# Tuning a minibinder against a Brucella cytoplasmic protein

A lone tryptophan sits on a helix at the binding site of our target, a cytoplasmic protein from Brucella (the sequence may be just one domain of it). The site also takes in the exposed edge of a strand and a second helical surface.

Target sequence: MNLERINKATECIESNEKALKWLRNNHERLVSSGLFTVTVSIDQTFAHTGTGVREAMATISAFAKHNIEKSIEDSIANCINTIAIERDAILREVSSNAE

Starting binder, 76 residues: SLSDYVRIERDAAKAEAARKELLAKYGLVITITIPFNLPPGDDDEGGKENKIETIYLVFPAALVGELPEIIKMAMN

Computed backbone of the complex, before any changes:
């Protein structure tokens, strides 16, 4: 039924617009400022073998920062694309009914 | 599957319990703490006003190469 499709598309748009607002608000503050932390825990029985982990901490943190930033950016792009697709779907349903 | 090894928590006490569990089992554990901030003047409709939405990712260090997928799990 065309009305049910329009209702679903509208709900999807609204959900993605809320997600988009949240993602954009946090992108600059979280990713650029480096507010997240990375902690490495070592079992006491591994303490003598875990010294290399400290040298790796900067690499692990940089890898995490990159992947968090990319995930946020990809999520923003996905939200924008989904909104566009669902808006086009609504326009097609409305235009079909007008004919 | 990654869900068997990765713990995603929003409560610090639960994250600490997960860290201890995984540390006892695997010996080397990474915790990533992501303090998501709400923007100033946040609306009240989502129930998120004035709160930091902290997400804790806790997993064995051997899985660090899977971090992109782990982050995708957390963002859902």
């Amino acid at each position: 039924m065309n009305l049910e499709r329009i209702n679903k598309a509208t709900e999807c748009i609204e959900s993605n617009e809320k997600a988009l607002k949240w993602l954009r608000n946090n992108h600059e503050r979280l990713v650029s400022s480096g507010l997240f932390t990375v902690t490495v825990s070592i079992d006491q029985t591994f303490a003598h073998t875990g010294t290399g982990v400290r040298e790796a901490m900067a690499t692990i943190s940089a890898f995490a920062k990159h992947n968090i930033e990319k995930s946020i950016e990809d999520s923003i792009a996905n939200c924008i694309n989904t909104i566009a697709i669902e808006r086009d779907a609504i326009l097609r349903e409305v235009s079909s009914n007008a004919e | 599957s990654l869900s068997d090894y990765v713990r995603i928590e929003r409560d610090a006490a639960k994250a600490e319990a997960a860290r201890k569990e995984l540390l006892a089992k695997y010996g080397l554990v990474i915790t990533i703490t992501i303090p998501f901030n709400l923007p100033p003047g946040d609306d009240d409709e989502g129930g998120k006003e004035n709160k930091i939405e902290t997400i804790y990712l806790v997993f064995p260090a051997a899985l660090v190469g899977e971090l992109p997928e782990i982050i995708k799990m957390a963002m859902n």

Structures and outcomes here are all computed, so every verdict on binding is a prediction rather than a measurement. Each mutant changes the binder, and is built on and compared with the running best, initially the starting design.

1. Binder Val29 goes to Ser and Leu67 to Ile. Val29 pairs its backbone with the target's Ser41, while Leu67, on the binder's second helix, touches target Ala64. The mutant should bind just as the running best does. Ser29 keeps the pairing, which needs no particular side chain, and Ile67 adds target Asn67 and Ile68 to no evident benefit. Neither change is kept.

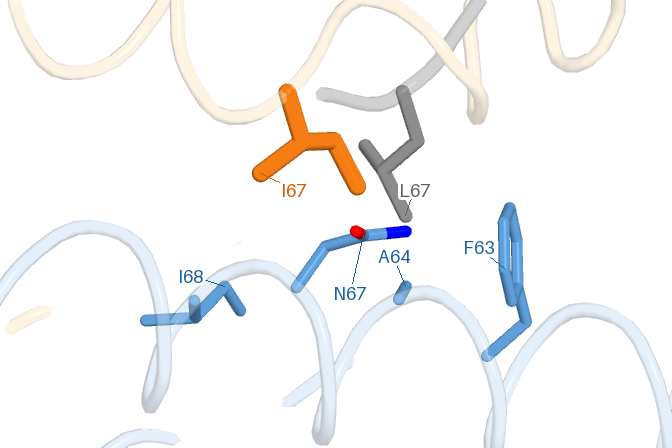
Leu67 to Ile beside target Phe63, Ala64, Asn67 and Ile68, with the old side chain gray, the new one orange and target residues blue. These views use one predicted model apiece and draw its polar contacts as dashes; the text counts only contacts that most of the models share.

2. Ile30, on the binder's interface strand, rests against the target's Ile60. Assuming it becomes Met, the complex is predicted to be as stable as before. Met also reaches target Val38, but one greasy side chain seems about as good as the other, and Ile stays.

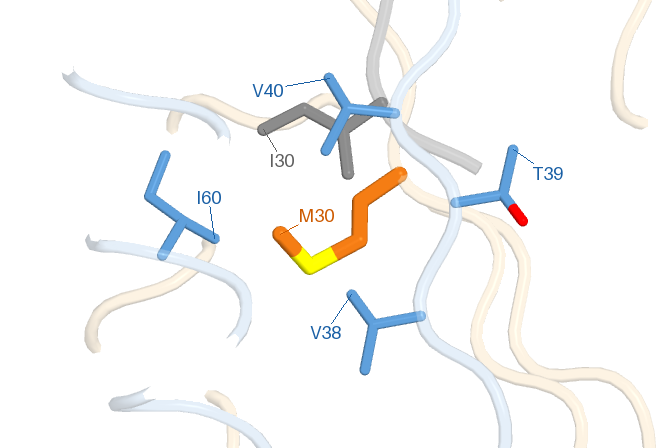
Ile30 to Met, with target Val38, Thr39, Val40 and Ile60.

3. Binder Met75, late in the second helix, leans on the target's tryptophan, Trp22. As for Met75 to Phe, the prediction is binding much like the running best's. The ring leaves Trp22 for target Ser71 and Ile72, apparently an even trade, and is not adopted.

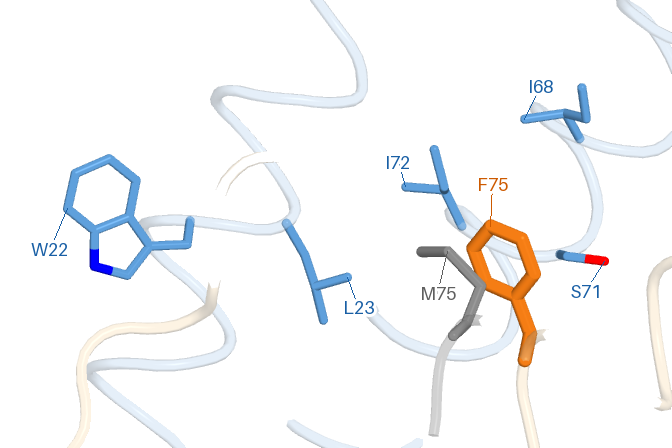
Met75 to Phe, with target Trp22, Leu23, Ile68, Ser71 and Ile72.

4. The binder's Phe36, near the end of the strand, nestles against target Trp22, Asn26 and Leu30. The Phe36 to Leu variant is expected to bind about as well. Leu loses Leu30 but holds the other two, so an aromatic ring looks optional in this pose. Phe remains.

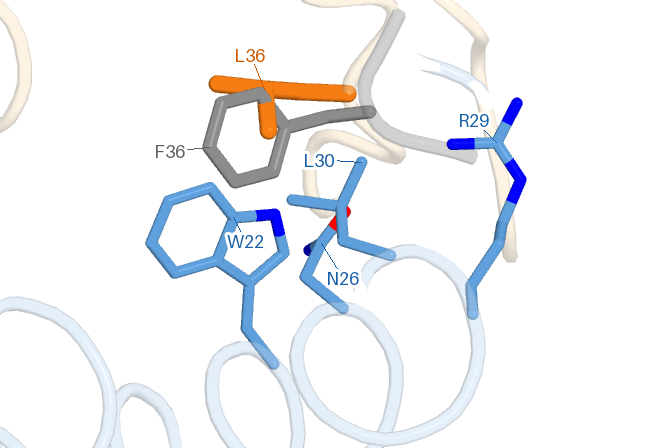
Binder Phe36 to Leu, with target Trp22, Asn26, Arg29 and Leu30.

5. Binder Val29, the backbone partner of target Ser41, goes to Asn, and Ile71, which lies against target Ile68 and Ser71, goes to Glu. The predicted binding outlook is negative. No reliable pose emerges, and the pair is dropped. A charge against hydrophobic Ile68 is a plausible cause, though Asn is also a poor strand former and may share the blame.

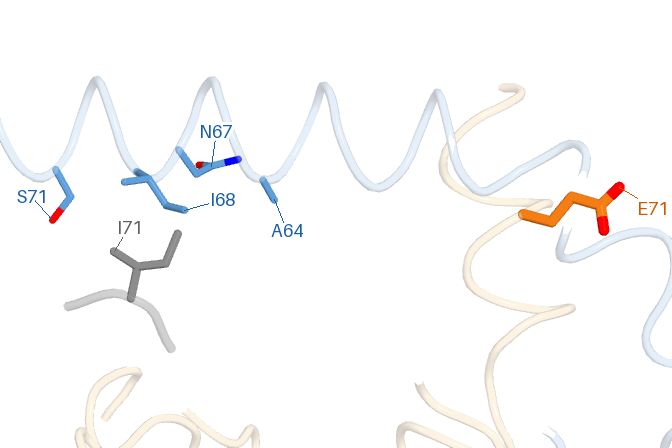
Ile71 to Glu, laid onto the earlier design's pose, with target Ala64, Asn67, Ile68 and Ser71.

6. Binder Ile71, the helix residue facing target Ile68 and Ser71, now goes to Val alone. In the model, this likely leaves complex formation unaffected. Val keeps both contacts, suggesting that a smaller nonpolar group suffices. The running best stands.

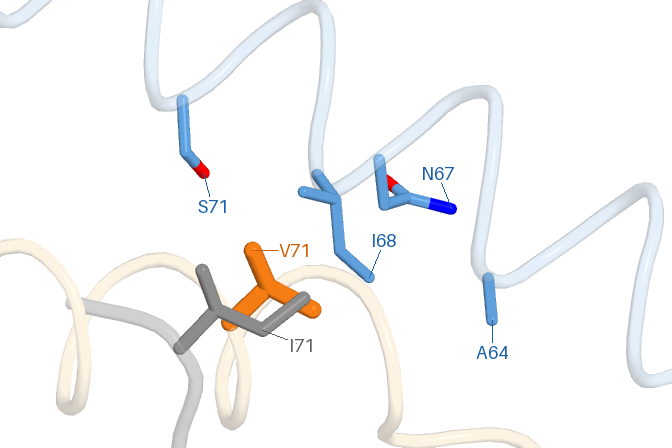
Ile71 to Val, with target Ala64, Asn67, Ile68 and Ser71.

7. Leu28, at the start of the binder's strand, tucks against target Val40, Ile42 and Val53. The Leu28 to Ser mutant is predicted to bind far more avidly than the running best. Ser only grazes target Ile42, Asp43 and Gln44, but the whole pose moves. Binder Gly27 switches its backbone pairing from target Asp43 to Thr45, and binder Arg19 gains a salt bridge to Asp43. Leu may have anchored the strand in a poorer alignment, and removing it lets the pairing slide by two residues. Ser28 is carried forward.

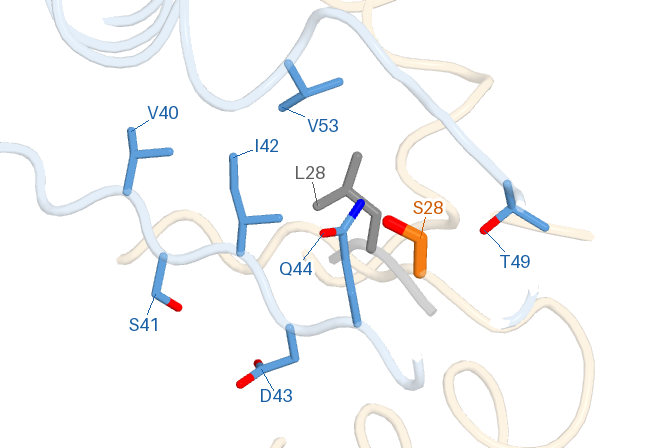
Leu28 to Ser, with the target's Val40 through Gln44, Thr49 and Val53.

8. Binder Ile30 goes to Met and Ile32 to Arg. In the shifted pose, Ile30 just brushes target Val40, Ser41 and Ile42, and Ile32 skims Val38, Thr39, Val40 and Ala64. With both changes, the modelled complex is far less stable. It has no trustworthy pose and is discarded. Arg is the likelier culprit, since it aims a charge at a largely nonpolar patch, but Met was tolerated only in the old pose.

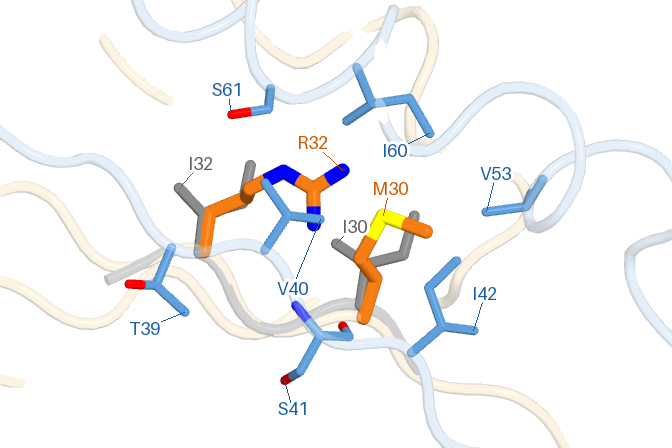
Ile32 to Arg and Ile30 to Met, laid onto the earlier design's pose, with target Thr39 through Ile42, Val53, Ile60 and Ser61.

9. Binder Thr33 now pairs its backbone with the target's Thr39. For Thr33 to Tyr, the prediction is tighter binding. Tyr keeps that hydrogen bonding and lays its ring on Thr39, while binder Asn37 picks up a hydrogen bond to target Asn25. The broad ring probably covers the paired strands better than Thr can. Tyr33 joins the running best.

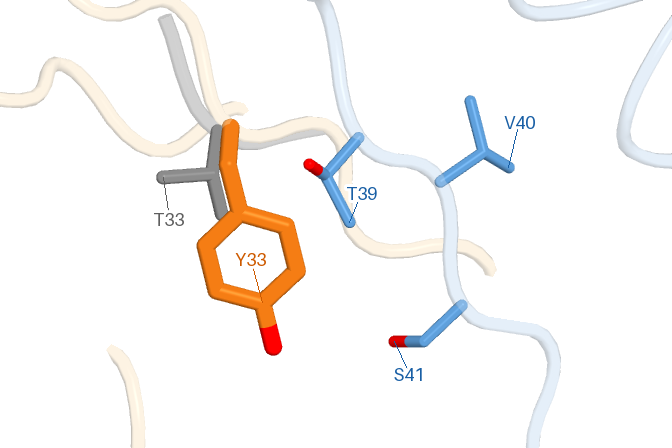
Thr33 to Tyr, with target Thr39, Val40 and Ser41.

10. In the running best, binder Ile32 contacts target Ala64. The Ile32 to Leu variant should bind about as well. Leu turns to target Val38 and Val40, and binder Tyr33 reaches target Ser41, but binder Ile71 loses Ala64. Gains and losses seem to cancel, so Ile stays.

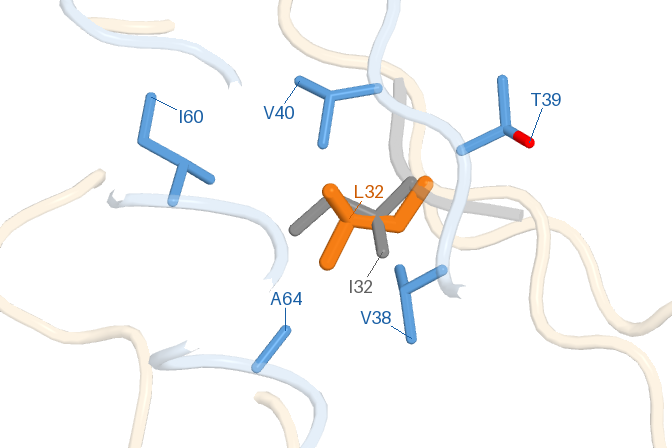
Ile32 to Leu, with target Val38, Thr39, Val40, Ile60 and Ala64.

11. The same Ile32, next to target Ala64, goes to Phe. The computed binding outlook is strongly negative. Phe touches target Val38, Val40, Ile60 and Ala64, yet the binder's Phe36 comes away from target Ile68. A rigid ring may be too bulky here, wedging the surfaces apart even as it makes new contacts. It is rejected.

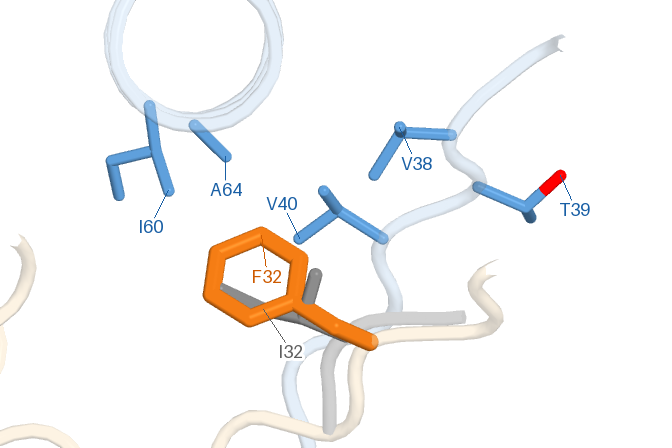
Ile32 to Phe, with target Val38, Thr39, Val40, Ile60 and Ala64.

12. Binder Val29, whose backbone now pairs with target Asp43, goes to Leu. This is predicted to leave complex formation unaffected. The pairing survives, again suggesting that this position works mainly through its main chain. Val is retained.

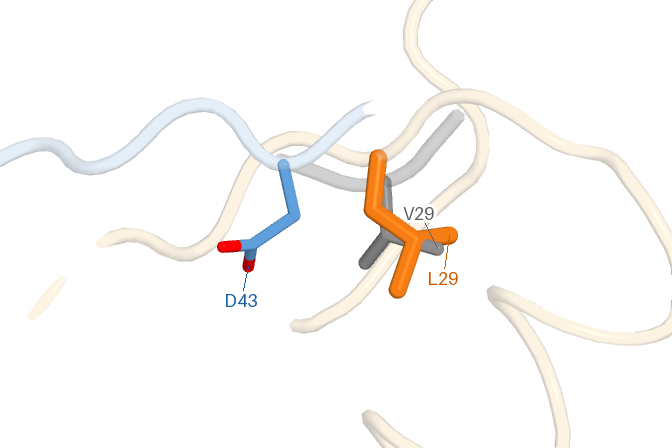
Val29 to Leu, with target Asp43.

13. Binder Pro39, a loop residue resting on target Trp22, goes to Glu, and Leu67, which covers target Phe63 and Ala64, goes to Asn. The mutant should bind far less avidly than the running best. Neither new residue holds a lasting contact, and the binder's Phe36 and Pro68 lose target Ile68 and Asn67, respectively. Both changes offer polar groups to hydrophobic surfaces, so either could be responsible. Neither is kept.

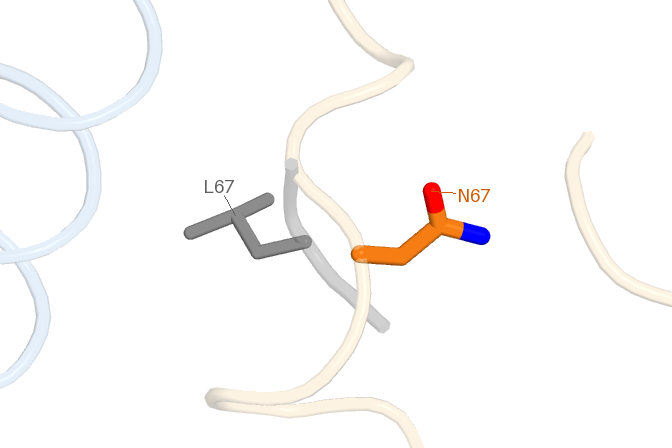
Leu67 to Asn, with the old binder laid onto the new pose and no target residue near enough to draw.

14. Binder Pro35 goes to Gln and Phe36 to Trp. Pro35 touches the target's Phe36 and Thr37 and accepts a backbone hydrogen bond from its Arg29, while binder Phe36 sits among target Trp22, Asn26, Phe36 and Ile68. Assuming both changes, the complex is expected to be much less stable. Gln35 pairs with target Thr37, Trp36 settles on target Leu30 and Phe36, and binder Asn37 loses its hydrogen bonds to target Trp22, Asn25 and Asn26. The strand seems to follow the target's edge further at the expense of the tryptophan's helix. Either change could drive this, and both are dropped.

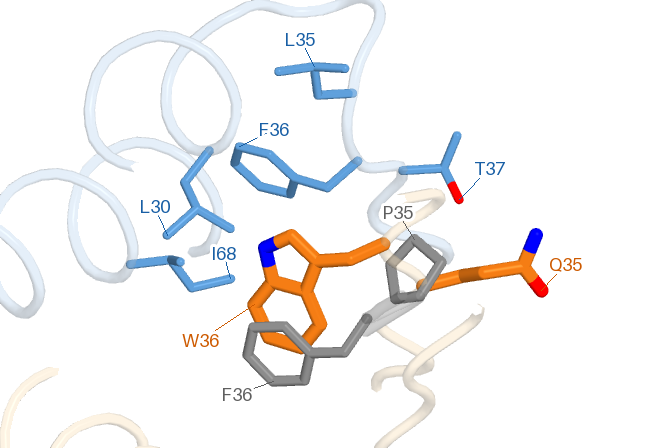
Phe36 to Trp and Pro35 to Gln, with the old binder laid onto the new pose, beside target Leu30, Leu35, Phe36, Thr37 and Ile68.

15. Binder Tyr33, lying on target Thr39, returns to Thr, and Pro35, beside target Arg29, Phe36 and Thr37, goes to His. The prediction for this pair is much looser binding. Thr33 keeps only its backbone pairing, His35 pairs with target Thr37, and binder Asn37 again loses target Trp22. Undoing Tyr33 probably explains part of the drop. Proline has no backbone NH to donate, so it may also usefully end the strand pairing. The running best is unchanged.

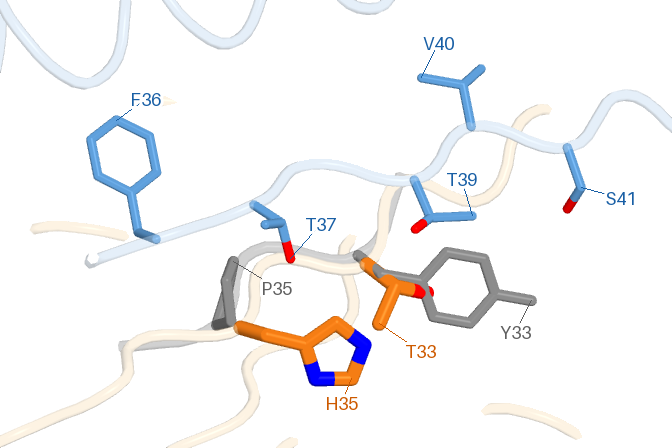
Tyr33 to Thr and Pro35 to His, with target Phe36, Thr37, Thr39, Val40 and Ser41.

16. Leu23, on the binder's first helix, goes to Arg, and Met75 goes to Ser. Leu23 lies along target Asp43, Gln44 and Thr45, and Met75 touches target Ser71. The variant is predicted to bind worse. Arg23 adds a salt bridge to Asp43 and hydrogen bonds to Gln44 and Thr45, and Ser75 bonds to Ser71, but the binder's Phe36 loses target Ile68. The new polar bonds may not repay the cost of shedding water, though the contacts do not settle it. Both changes are left behind.

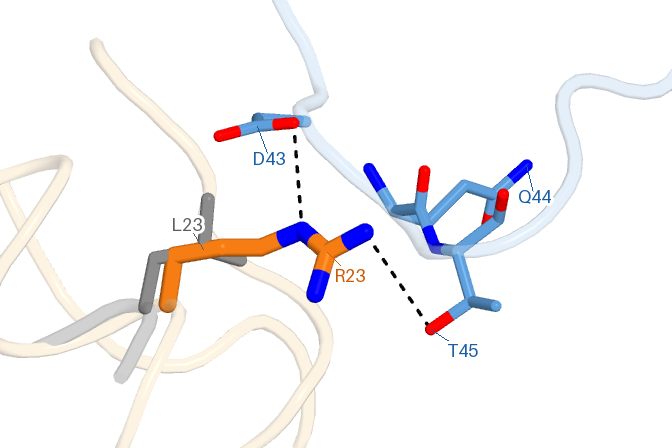
Leu23 to Arg, with target Asp43, Gln44 and Thr45.

17. Binder Ile32, touching target Ala64, goes to Leu, and Leu67, against target Phe63 and Ala64, goes to Ile. The predicted binding outlook is positive. Leu32 meets target Val38 and Val40, binder Tyr33 extends to target Ser41, and Ile67 keeps the same partners. Since Leu32 alone was neutral, the gain seems to need Ile67, perhaps through a subtle fit that the contacts do not reveal. Both changes are kept.

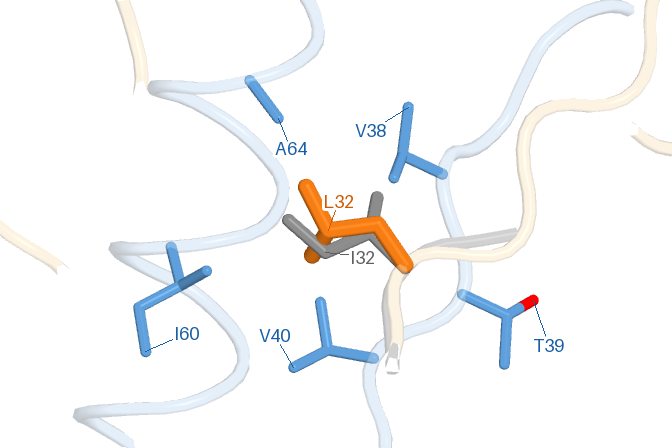
Ile32 to Leu, with target Val38, Thr39, Val40, Ile60 and Ala64.

That mutant is the best overall. It carries Ser28, Leu32, Tyr33 and Ile67, has a confidently modelled interface, and is predicted to bind far better than the starting design.

Final sequence: SLSDYVRIERDAAKAEAARKELLAKYGSVITLYIPFNLPPGDDDEGGKENKIETIYLVFPAALVGEIPEIIKMAMN

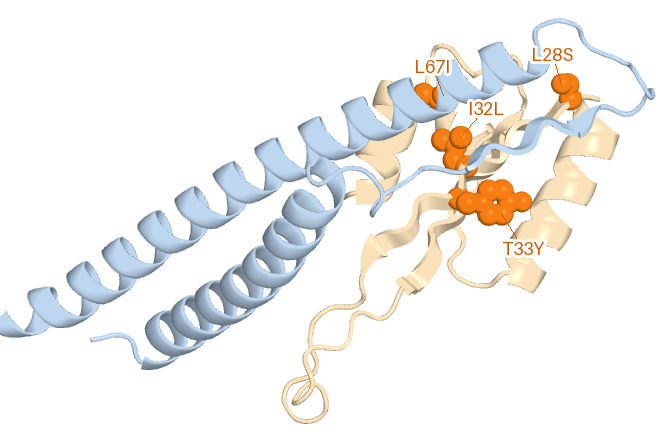
The final complex, with the target pale blue, the binder pale orange and the side chains that differ from the start as orange spheres.

So what does this target want? The predictions favor a strand along its exposed edge, with binder Gly27, Val29, Thr31 and Tyr33 pairing with target Thr45, Asp43, Ser41 and Thr39. That alignment appears with a small Ser at binder position 28. Position 29 takes Val or Leu, position 32 suits a medium aliphatic side chain against target Val38 and Val40, and position 33 gains from Tyr over target Thr39 and Ser41.

Around the target's Trp22, the predictions favor retaining binder Pro35, Phe36, Asn37 and Pro39, which combine nonpolar packing with backbone and side-chain hydrogen bonds. On the binder's second helix, they favor aliphatic residues at 67 and 71, facing target Phe63, Ala64 and Ile68.

They argue against Phe at binder position 32 and, less firmly because those changes came in pairs, against replacing Pro35 or putting polar or charged groups at 32, 39, 67 and 71. Extra contacts alone are a poor guide here: the favored designs align the strand and match the size and chemistry of each patch.